# Fitting a nanobody to kelch-like protein 10

How can one binder suit a surface that mixes oily side chains, hydroxyl groups and charges of both signs? Burying hydrocarbon is generally favorable, but a polar group stripped of water needs a new partner. This site on kelch-like protein 10 from Pseudopipra pipra poses that problem across helices, strands and loops.

Target sequence: MSGRNWSIANELRLEGTFCDVIIRVNGVEFKAHKLILSCQSTYFRTLFTSTDKMVYEIPGVSAEMMGLIIDYAYTETVPITEDNVESLLAAADQFGVKGIVNLCSEFLISRL

Starting nanobody (VHH): EVQLVESGGGLVQAGGSLRLSCVASGINIKNDLLAWYRQPPGNERDWVATILLDNIRYADSVKGRFTVSRDNAKNTLYLQMNSLEPEDTATYYCWDQEFEIWGQGTLVTVSS

In silico complex, binder last:
């Protein structure tokens, strides 16, 4: 999706407007849109098309990593650092977020 | 009504194997996000693995030793645990995301 459309979608997310799902990770809640998450994550696409809930507890990920994944889904940007790149790559791979996997791979290659 | 019932726990020596079962009744688990958790004595409940259709994820501490599978005809989730270590000692629970229900747990004790 283009940058302007994602900017508006991210504003709506932060307001809670039109949000149809809550992602819960270790007690932290993220309001979001199923359509947006499904477009960017094959894991969420599978989850939302095979079940029909408003609140999902997602095991096996930190709230920090989930927050980065959701922010990426709405902005197509993610802060990658030497400290987080391996964790972020692992999380992005597990949740099928190809954009983050590619960005992390480029970061790692650039440091060879 | 809606239940998950774990079985297969017991006492085993380090290096041994156990197979846990989680039989669901009152629900069809085929499309649900299902998980195994464990609670070591005196500790919080930790995530072990999830299954969502063909997507299976494992905690790093059990990768290569534990295998999750599902038998849809028997409405049963399995955890095959190989190369058990004393640190695997815990009460093991299955969990269904869709209905937000837990089984009663089955105790696994791994002696050194």
């Amino acid at each position: 999706m283009s940058g302007r459309n994602w900017s508006i979608a991210n504003e709506l997310r932060l307001e809670g407007t039109f949000c149809d799902v809550i992602i819960r990770v270790n007690g932290v809640e993220f309001k979001a849109h199923k359509l947006i998450l499904s477009c960017q994550s094959t894991y969420f696409r599978t989850l939302f098309t095979s079940t029909d809930k408003m609140v999902y507890e997602i095991p096996g990920v930190s709230a920090e990593m989930m927050g980065l994944i959701i922010d990426y889904a709405y902005t197509e940007t993610v802060p990658i650092t030497e400290d987080n790149v391996e964790s972020l790559l692992a999380a992005a791979d597990q949740f099928g977020v190809k954009g983050i996997v590619n960005l992390c791979s480029e970061f790692l290659i650039s440091r060879l | 009504e809606v239940q998950l019932v774990e079985s297969g726990g017991g006492l085993v020596q380090a290096g041994g194997s156990l197979r846990l079962s989680c039989v669901a009744s009152g629900i069809n688990i085929k499309n649900d996000l299902l998980a195994w958790y464990r609670q070591p004595p005196g500790n919080e409940r930790d995530w072990v693995a999830t299954i969502l259709l063909d997507n299976i994820r494992y905690a790093d501490s059990v990768k290569g030793r534990f295998t999750v599978s599902r038998d849809n005809a028997k409405n049963t989730l399995y955890l095959q645990m190989n190369s058990l270590e004393p640190e695997d000692t815990a009460t093991y629970y299955c969990w269904d995301q869709e209905f937000e229900i837990w089984g009663q747990g089955t105790l696994v004790t791994v002696s050194s």

All structures and binding effects here are computed estimates, and none has been tested by experiment. Numbering is sequential along each chain rather than by an antibody scheme. Every mutation is made in the nanobody's current lead, initially the starting design.

## 1. Leucine 52 to methionine

Leu52, in CDR2, rests against the target's helical Tyr43, Thr46 and Leu47. Will an unbranched side chain serve better?

Result: Predicted affinity is lower, and Leu52 stays. Methionine reaches the same three residues, so the contacts offer no explanation, though its flexibility may cost more to restrain.

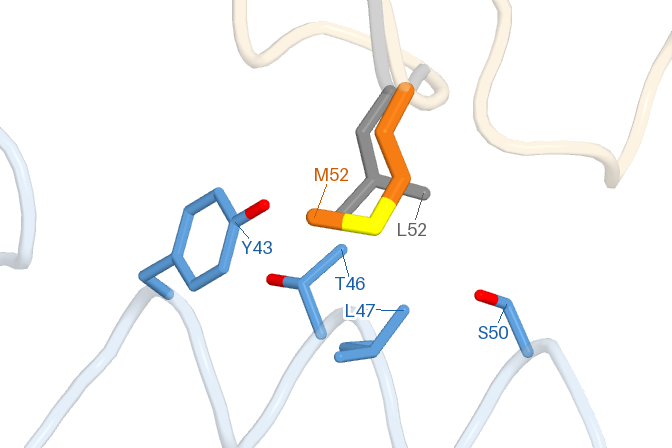
Leucine 52 to methionine beside target Tyr43, Thr46 and Leu47, with the old side chain gray, the new one orange and target residues blue. The close-ups each come from a single predicted structure, whose polar contacts are dashed; the discussion ignores those that don't recur across predictions.

## 2. Positions 31, 50, 52 and 100

This mutant combines asparagine 31 to serine, threonine 50 to asparagine, leucine 52 to lysine and glutamate 100 to glutamine. On the target, Asn31 grazes Ser50 and Thr51, Thr50 meets Pro59, Leu52 covers the helix, and Glu100 pairs with Lys53. What follows?

Result: The mutant is expected to be a much weaker binder, with no reliable pose, and is dropped. Lysine's charge may suit the hydrophobic patch poorly, but no mutation is isolated.

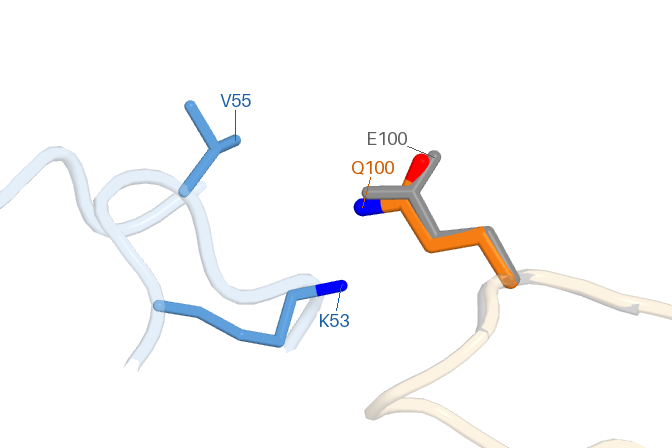
Glutamate 100 to glutamine near target Lys53 and Val55, overlaid on the earlier pose.

## 3. Glutamate 98 to methionine

Glu98, in CDR3, lies against target Lys53 and forms a backbone hydrogen bond with it. What does a nonpolar replacement do?

Result: It is expected to reduce affinity, so Glu98 remains. Methionine touches target Thr51 and Lys53, but the backbone bond disappears, which may explain the loss.

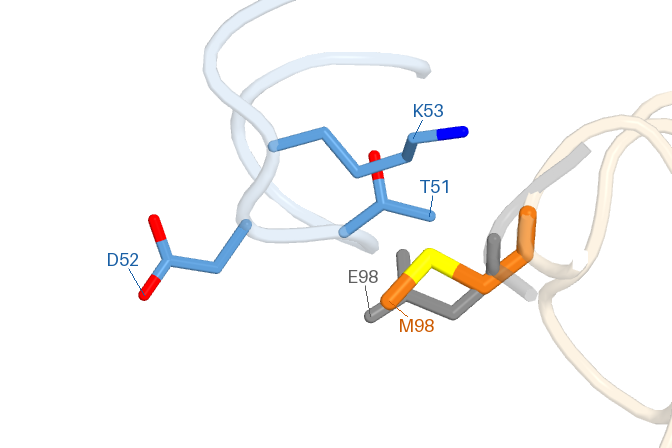
Glutamate 98 to methionine beside target Thr51, Asp52 and Lys53.

## 4. Leucine 33 to glycine

Leu33, in CDR1, contacts target Leu47 and Pro59. What happens without its side chain?

Result: Predicted affinity falls, and Leu33 is kept. Glycine makes no lasting contact. The binder's Leu52 also loses target Tyr43, and its Arg57 loses hydrogen bonds to target Gly60 and Gln94, suggesting that Leu33 helps seat CDR2.

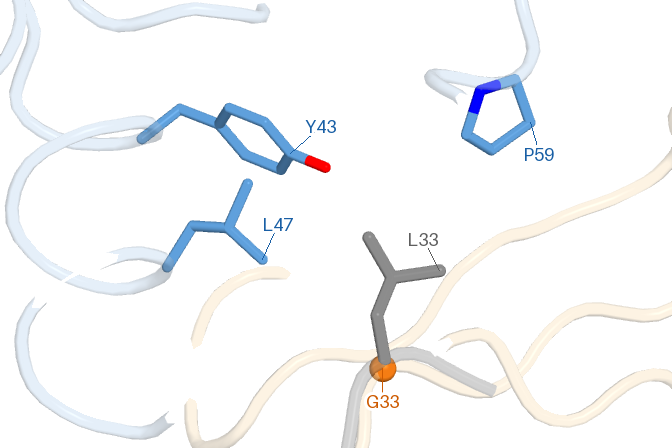
Leucine 33 to glycine near target Tyr43, Leu47 and Pro59.

## 5. Positions 31, 33, 55 and 100

Take asparagine 31 to glutamate, leucine 33 to isoleucine, asparagine 55 to isoleucine and glutamate 100 to proline. The originals meet the target at Ser50 and Thr51 (lightly), Leu47 and Pro59, Tyr43, and Lys53, respectively. How does the combination fare?

Result: Predicted affinity is far lower, and the lead stands. No dependable complex emerges. Proline's backbone constraint or altered packing could contribute, but the effects cannot be separated.

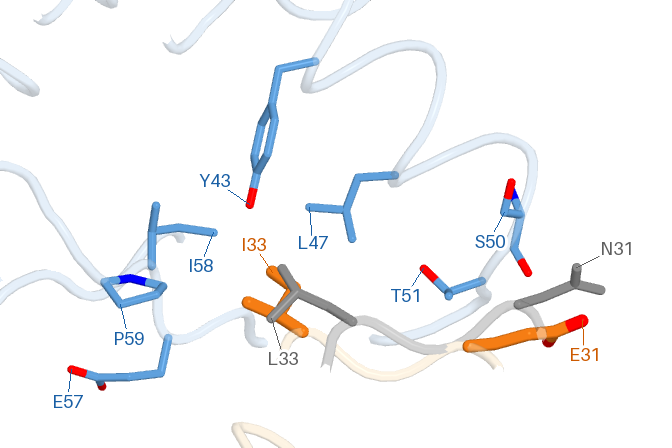
Leucine 33 to isoleucine and asparagine 31 to glutamate near target Leu47, Ser50, Thr51 and Pro59.

## 6. Glutamine 97 to arginine

Gln97, in CDR3, touches target Lys53 and Tyr56, with backbone-mediated hydrogen bonds to Lys53 and Glu57. With both charges nearby, does a cation fit?

Result: The mutation is expected to reduce affinity sharply and is discarded. The pose becomes uncertain, perhaps because arginine repels Lys53 or crowds the strand.

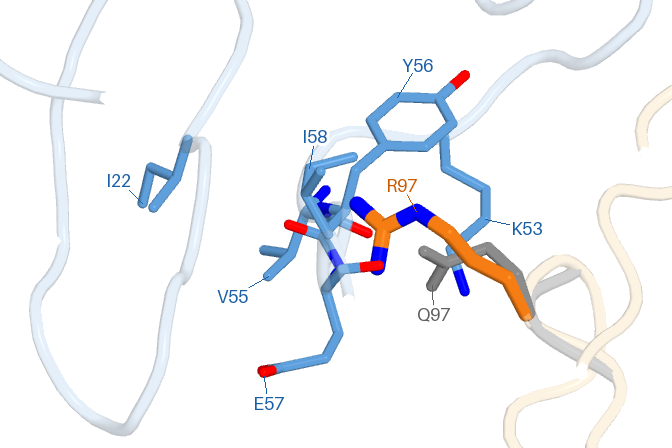
Glutamine 97 to arginine near target Lys53, Tyr56 and Glu57, overlaid on the earlier pose.

## 7. Asparagine 55 to aspartate

Asn55, in CDR2, leans on target Tyr43. What does adding charge at nearly constant size do?

Result: A weaker binder is expected, so Asn55 stays. Aspartate touches and hydrogen-bonds to target Thr46, and the pose shifts. The binder's Leu33 gains target Tyr43, and its Tyr37 gains contact and a hydrogen bond with Pro59. However, its Trp47 and Thr50 leave target Pro59, and Trp47 leaves Gly60 too. The losses apparently outweigh the gains.

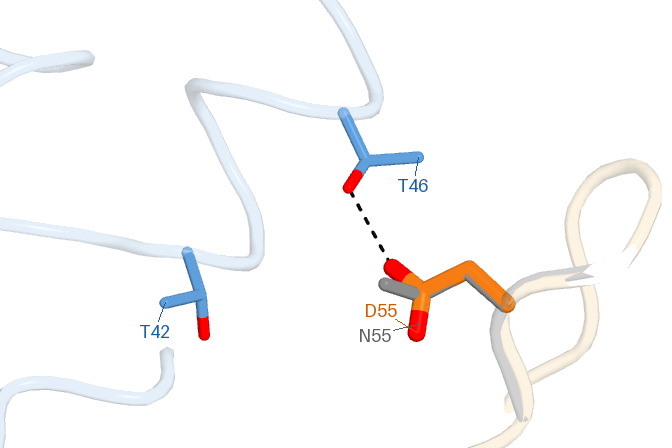
Asparagine 55 to aspartate near target Thr42 and Thr46, with the old binder laid onto the new pose.

## 8. Positions 33, 55, 97 and 98

Consider leucine 33 to isoleucine, asparagine 55 to glycine, glutamine 97 to lysine and glutamate 98 to threonine. The first two originals touch target Leu47, Pro59 and Tyr43, while the others engage Lys53, Tyr56 and Glu57. What comes of changing all three CDRs?

Result: Predicted affinity drops steeply, with no trustworthy pose, and nothing is kept. A cation at 97 echoes mutant 6, though the other mutations may matter too.

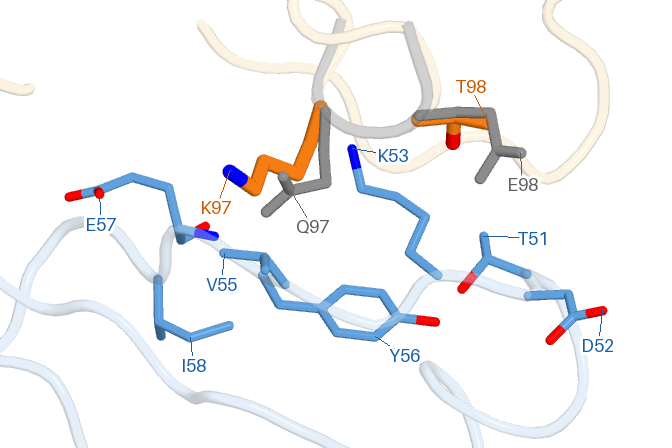
Glutamine 97 to lysine and glutamate 98 to threonine near target Lys53, Tyr56 and Glu57, overlaid on the earlier pose.

## 9. Positions 32, 52, 57 and 100

Here we have aspartate 32 to glutamate, leucine 52 to glutamine, arginine 57 to leucine and glutamate 100 to glutamine. Asp32 has no steady partner, Leu52 covers the helix, and Glu100 pairs with target Lys53. Arg57 touches target Tyr43, Gln94 and Phe95, and hydrogen-bonds to Gln94 and the backbone of Pro59 and Gly60. Does redistributing polarity help?

Result: This is expected to be a far weaker binder, and the lead is unchanged. No convincing pose forms. Hydrophobic contact and polar bonds are put at risk together, leaving the cause open.

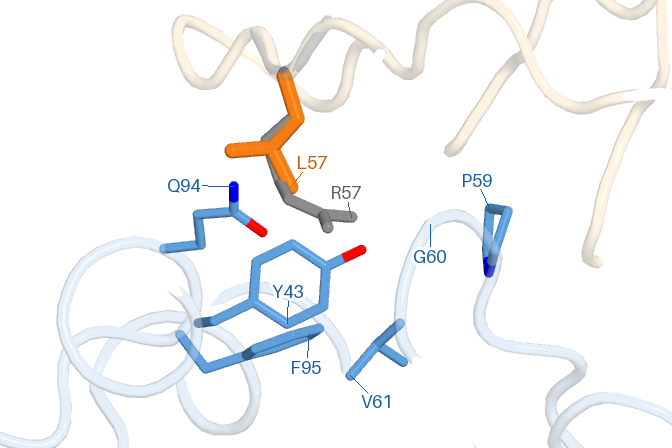
Arginine 57 to leucine near target Tyr43, Pro59, Gly60 and Gln94, overlaid on the earlier pose.

## 10. Asparagine 31 to threonine

Asn31, in CDR1, only brushes target Ser50 and Thr51. How much can it matter?

Result: Predicted affinity is much lower, so Asn31 stays. The complex can no longer be placed reliably. Such light contacts do not explain this, although asparagine might support the loop's shape.

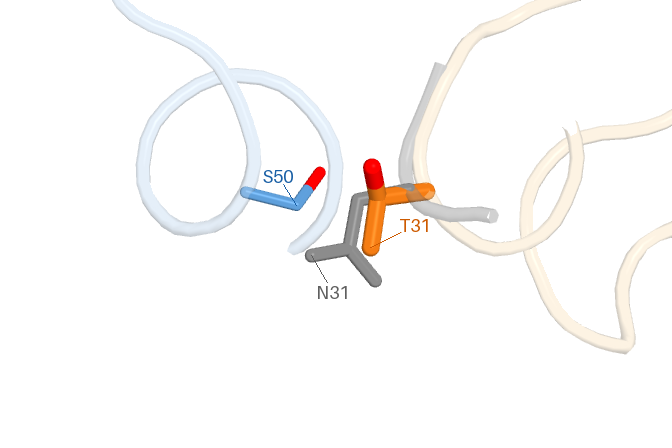
Asparagine 31 to threonine beside target Ser50.

## 11. Leucine 53 to glutamine

Leu53, in CDR2, sits against target Thr46. Does an amide suit this part of the helix?

Result: The mutation is expected to enhance affinity, and this mutant becomes the current lead. Glutamine keeps the Thr46 contact and hydrogen-bonds to target Ser50. The binder's Asn55 also gains a bond to the backbone of target Gln94, and its Arg57 settles against Gly60. A polar tip probably suits these hydroxyl-bearing neighbors.

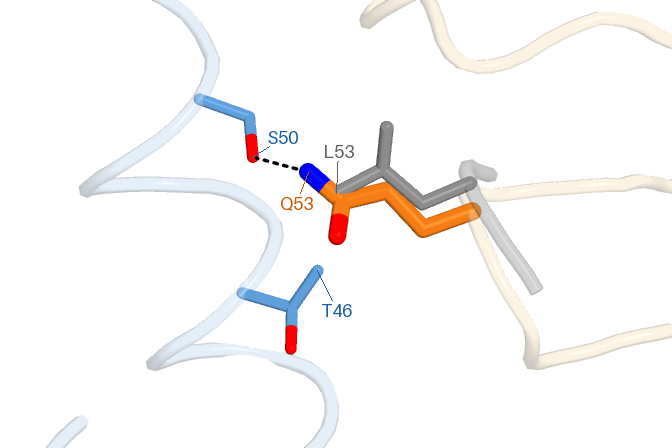
Leucine 53 to glutamine beside target Thr46 and Ser50.

## 12. Glutamate 100 to serine

Glu100, in CDR3, forms a salt bridge with target Lys53. What is its charge worth?

Result: Predicted affinity is essentially unchanged, and the lead keeps Glu100. Serine hydrogen-bonds to the same lysine, which appears to be an adequate substitute.

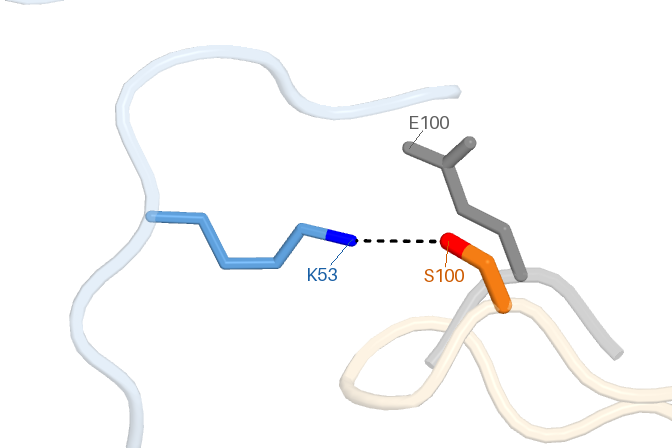
Glutamate 100 to serine beside target Lys53.

## 13. Glutamate 98 to tyrosine

Glu98 now touches target Thr51 and Lys53, retaining its backbone bond to the latter. How does a ring compare?

Result: A stronger binder is expected, and Tyr98 joins Gln53 in the current lead. The contacts are the same, so the reason is uncertain. The ring may offer a broader surface while preserving the bond that methionine loses.

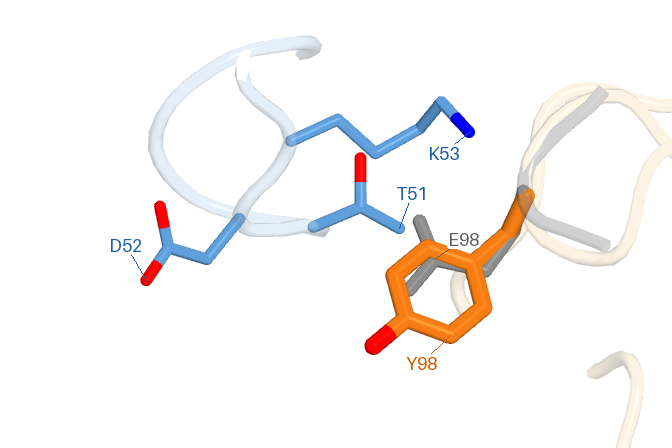
Glutamate 98 to tyrosine beside target Thr51, Asp52 and Lys53.

## 14. Leucine 52 to isoleucine

Leu52 still spans target Tyr43, Thr46 and Leu47. What does moving its branch point do?

Result: Predicted affinity is lower, and the lead retains leucine. Isoleucine touches target Thr46 and Ser50 but misses Tyr43 and Leu47, while the binder's Asn55 also loses Tyr43. Shape seems to matter as well as hydrophobicity.

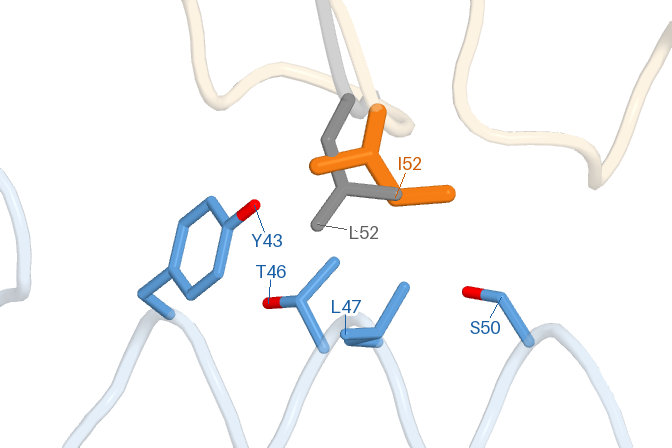
Leucine 52 to isoleucine near target Tyr43, Thr46, Leu47 and Ser50.

## 15. Positions 32, 52, 57 and 97

Now combine aspartate 32 to histidine, leucine 52 to isoleucine, arginine 57 to asparagine and glutamine 97 to glutamate. Asp32 skims target Thr51, and Leu52 spans the helix. Arg57 engages target Pro59, Gly60, Gln94 and Phe95, while Gln97 touches Tyr56 and bonds to the Glu57 backbone. Where does the balance fall?

Result: Predicted affinity is higher, and all four mutations enter the current lead. Glu97 keeps glutamine's contacts, lies against target Glu57, and adds a salt bridge and backbone bond with Lys53. His32 still skims target Thr51, Ile52 touches Thr46 and Leu47, and Asn57 retains only contact with Gln94.

Elsewhere in the binder, Leu33 takes up target Tyr43 as Asn55 leaves it, and Glu100 loses its salt bridge. The new charge pair plausibly helps, but no mutation can be credited individually, and Ile52 alone lowers predicted affinity.

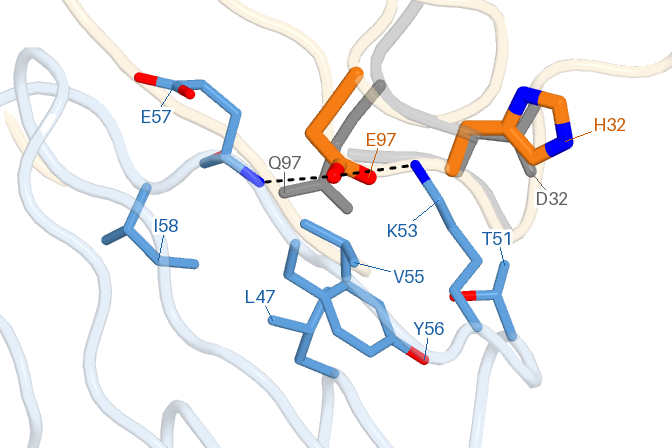
Glutamine 97 to glutamate and aspartate 32 to histidine near target Thr51, Lys53, Tyr56 and Glu57.

## 16. Positions 31, 33, 97 and 100

This mutant carries asparagine 31 to serine, leucine 33 to proline, glutamate 97 to tyrosine and glutamate 100 to aspartate. Asn31 meets target Ser50, and Leu33 contacts Tyr43, Leu47 and Pro59. Glu97 engages target Lys53, Tyr56 and Glu57, while Glu100 grazes Arg24 and Lys53. What do you expect?

Result: The set is expected to reduce affinity greatly and is not adopted. No credible pose remains. Losing both the leucine and the salt bridge is a plausible cause, though neither is isolated here.

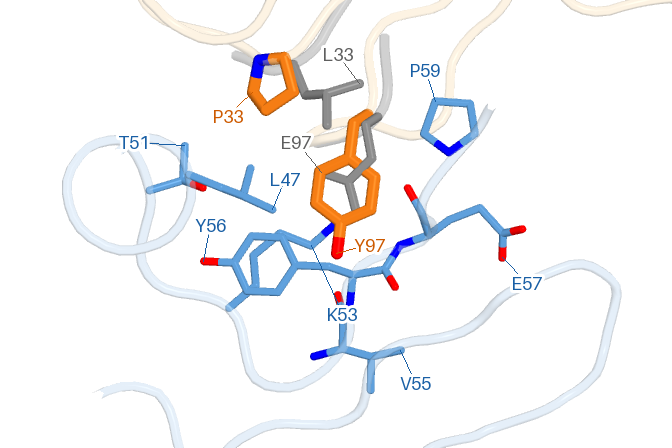
Glutamate 97 to tyrosine and leucine 33 to proline near target Leu47, Lys53, Tyr56 and Pro59, overlaid on the earlier pose.

## 17. Glutamate 100 to arginine

Glu100 has only glancing contact with target Arg24 and Lys53. What does reversing its charge do?

Result: Predicted affinity is far lower, and Glu100 stays. The model finds no secure placement. Since neutral serine is tolerated in an earlier lead, repulsion from the two target cations seems likelier than a need for glutamate.

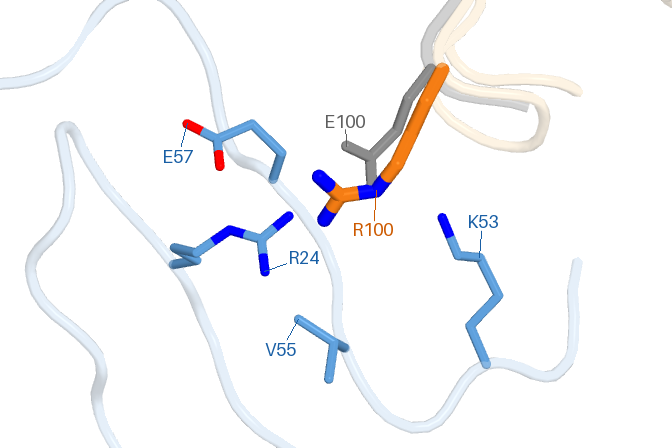
Glutamate 100 to arginine near target Arg24 and Lys53, overlaid on the earlier pose.

## What this target wants

The best design overall is mutant 15, carrying His32, Ile52, Gln53, Asn57, Glu97 and Tyr98. Its interface is modeled with confidence, and its predicted affinity is much higher than the starting design's.

Final nanobody: EVQLVESGGGLVQAGGSLRLSCVASGINIKNHLLAWYRQPPGNERDWVATIIQDNINYADSVKGRFTVSRDNAKNTLYLQMNSLEPEDTATYYCWDEYFEIWGQGTLVTVSS

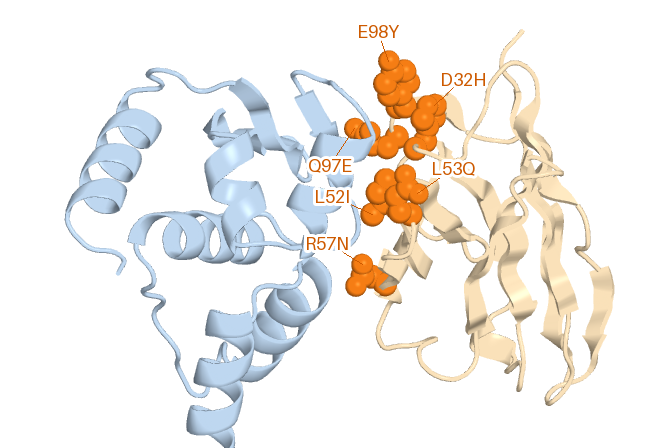
The final complex, with the target pale blue, the binder pale orange and side chains that differ from the start as orange spheres.

The predictions favor hydrophobic cover for target Tyr43, Leu47 and Pro59. The binder's Leu33 reaches all three, while its Trp47, Thr50 and Trp95 also meet Pro59. Position 52 appears to suit a branched hydrophobic residue, with leucine preferred to isoleucine in a direct comparison. Beside target Thr46 and Ser50, an amide at binder position 53 does better than leucine.

Along the target's stretch from Thr51 to Glu57, the predictions favor tyrosine at binder position 98 and preserved backbone hydrogen bonds. Glutamate at 97 and the shorter asparagine at 57 are supported only as part of a combination.

They argue against positive charge at binder positions 97 and 100, near target Lys53, and against glycine at 33, aspartate at 55, and methionine at 52 or 98. They also favor keeping the binder's Asn31, however modest its contacts look.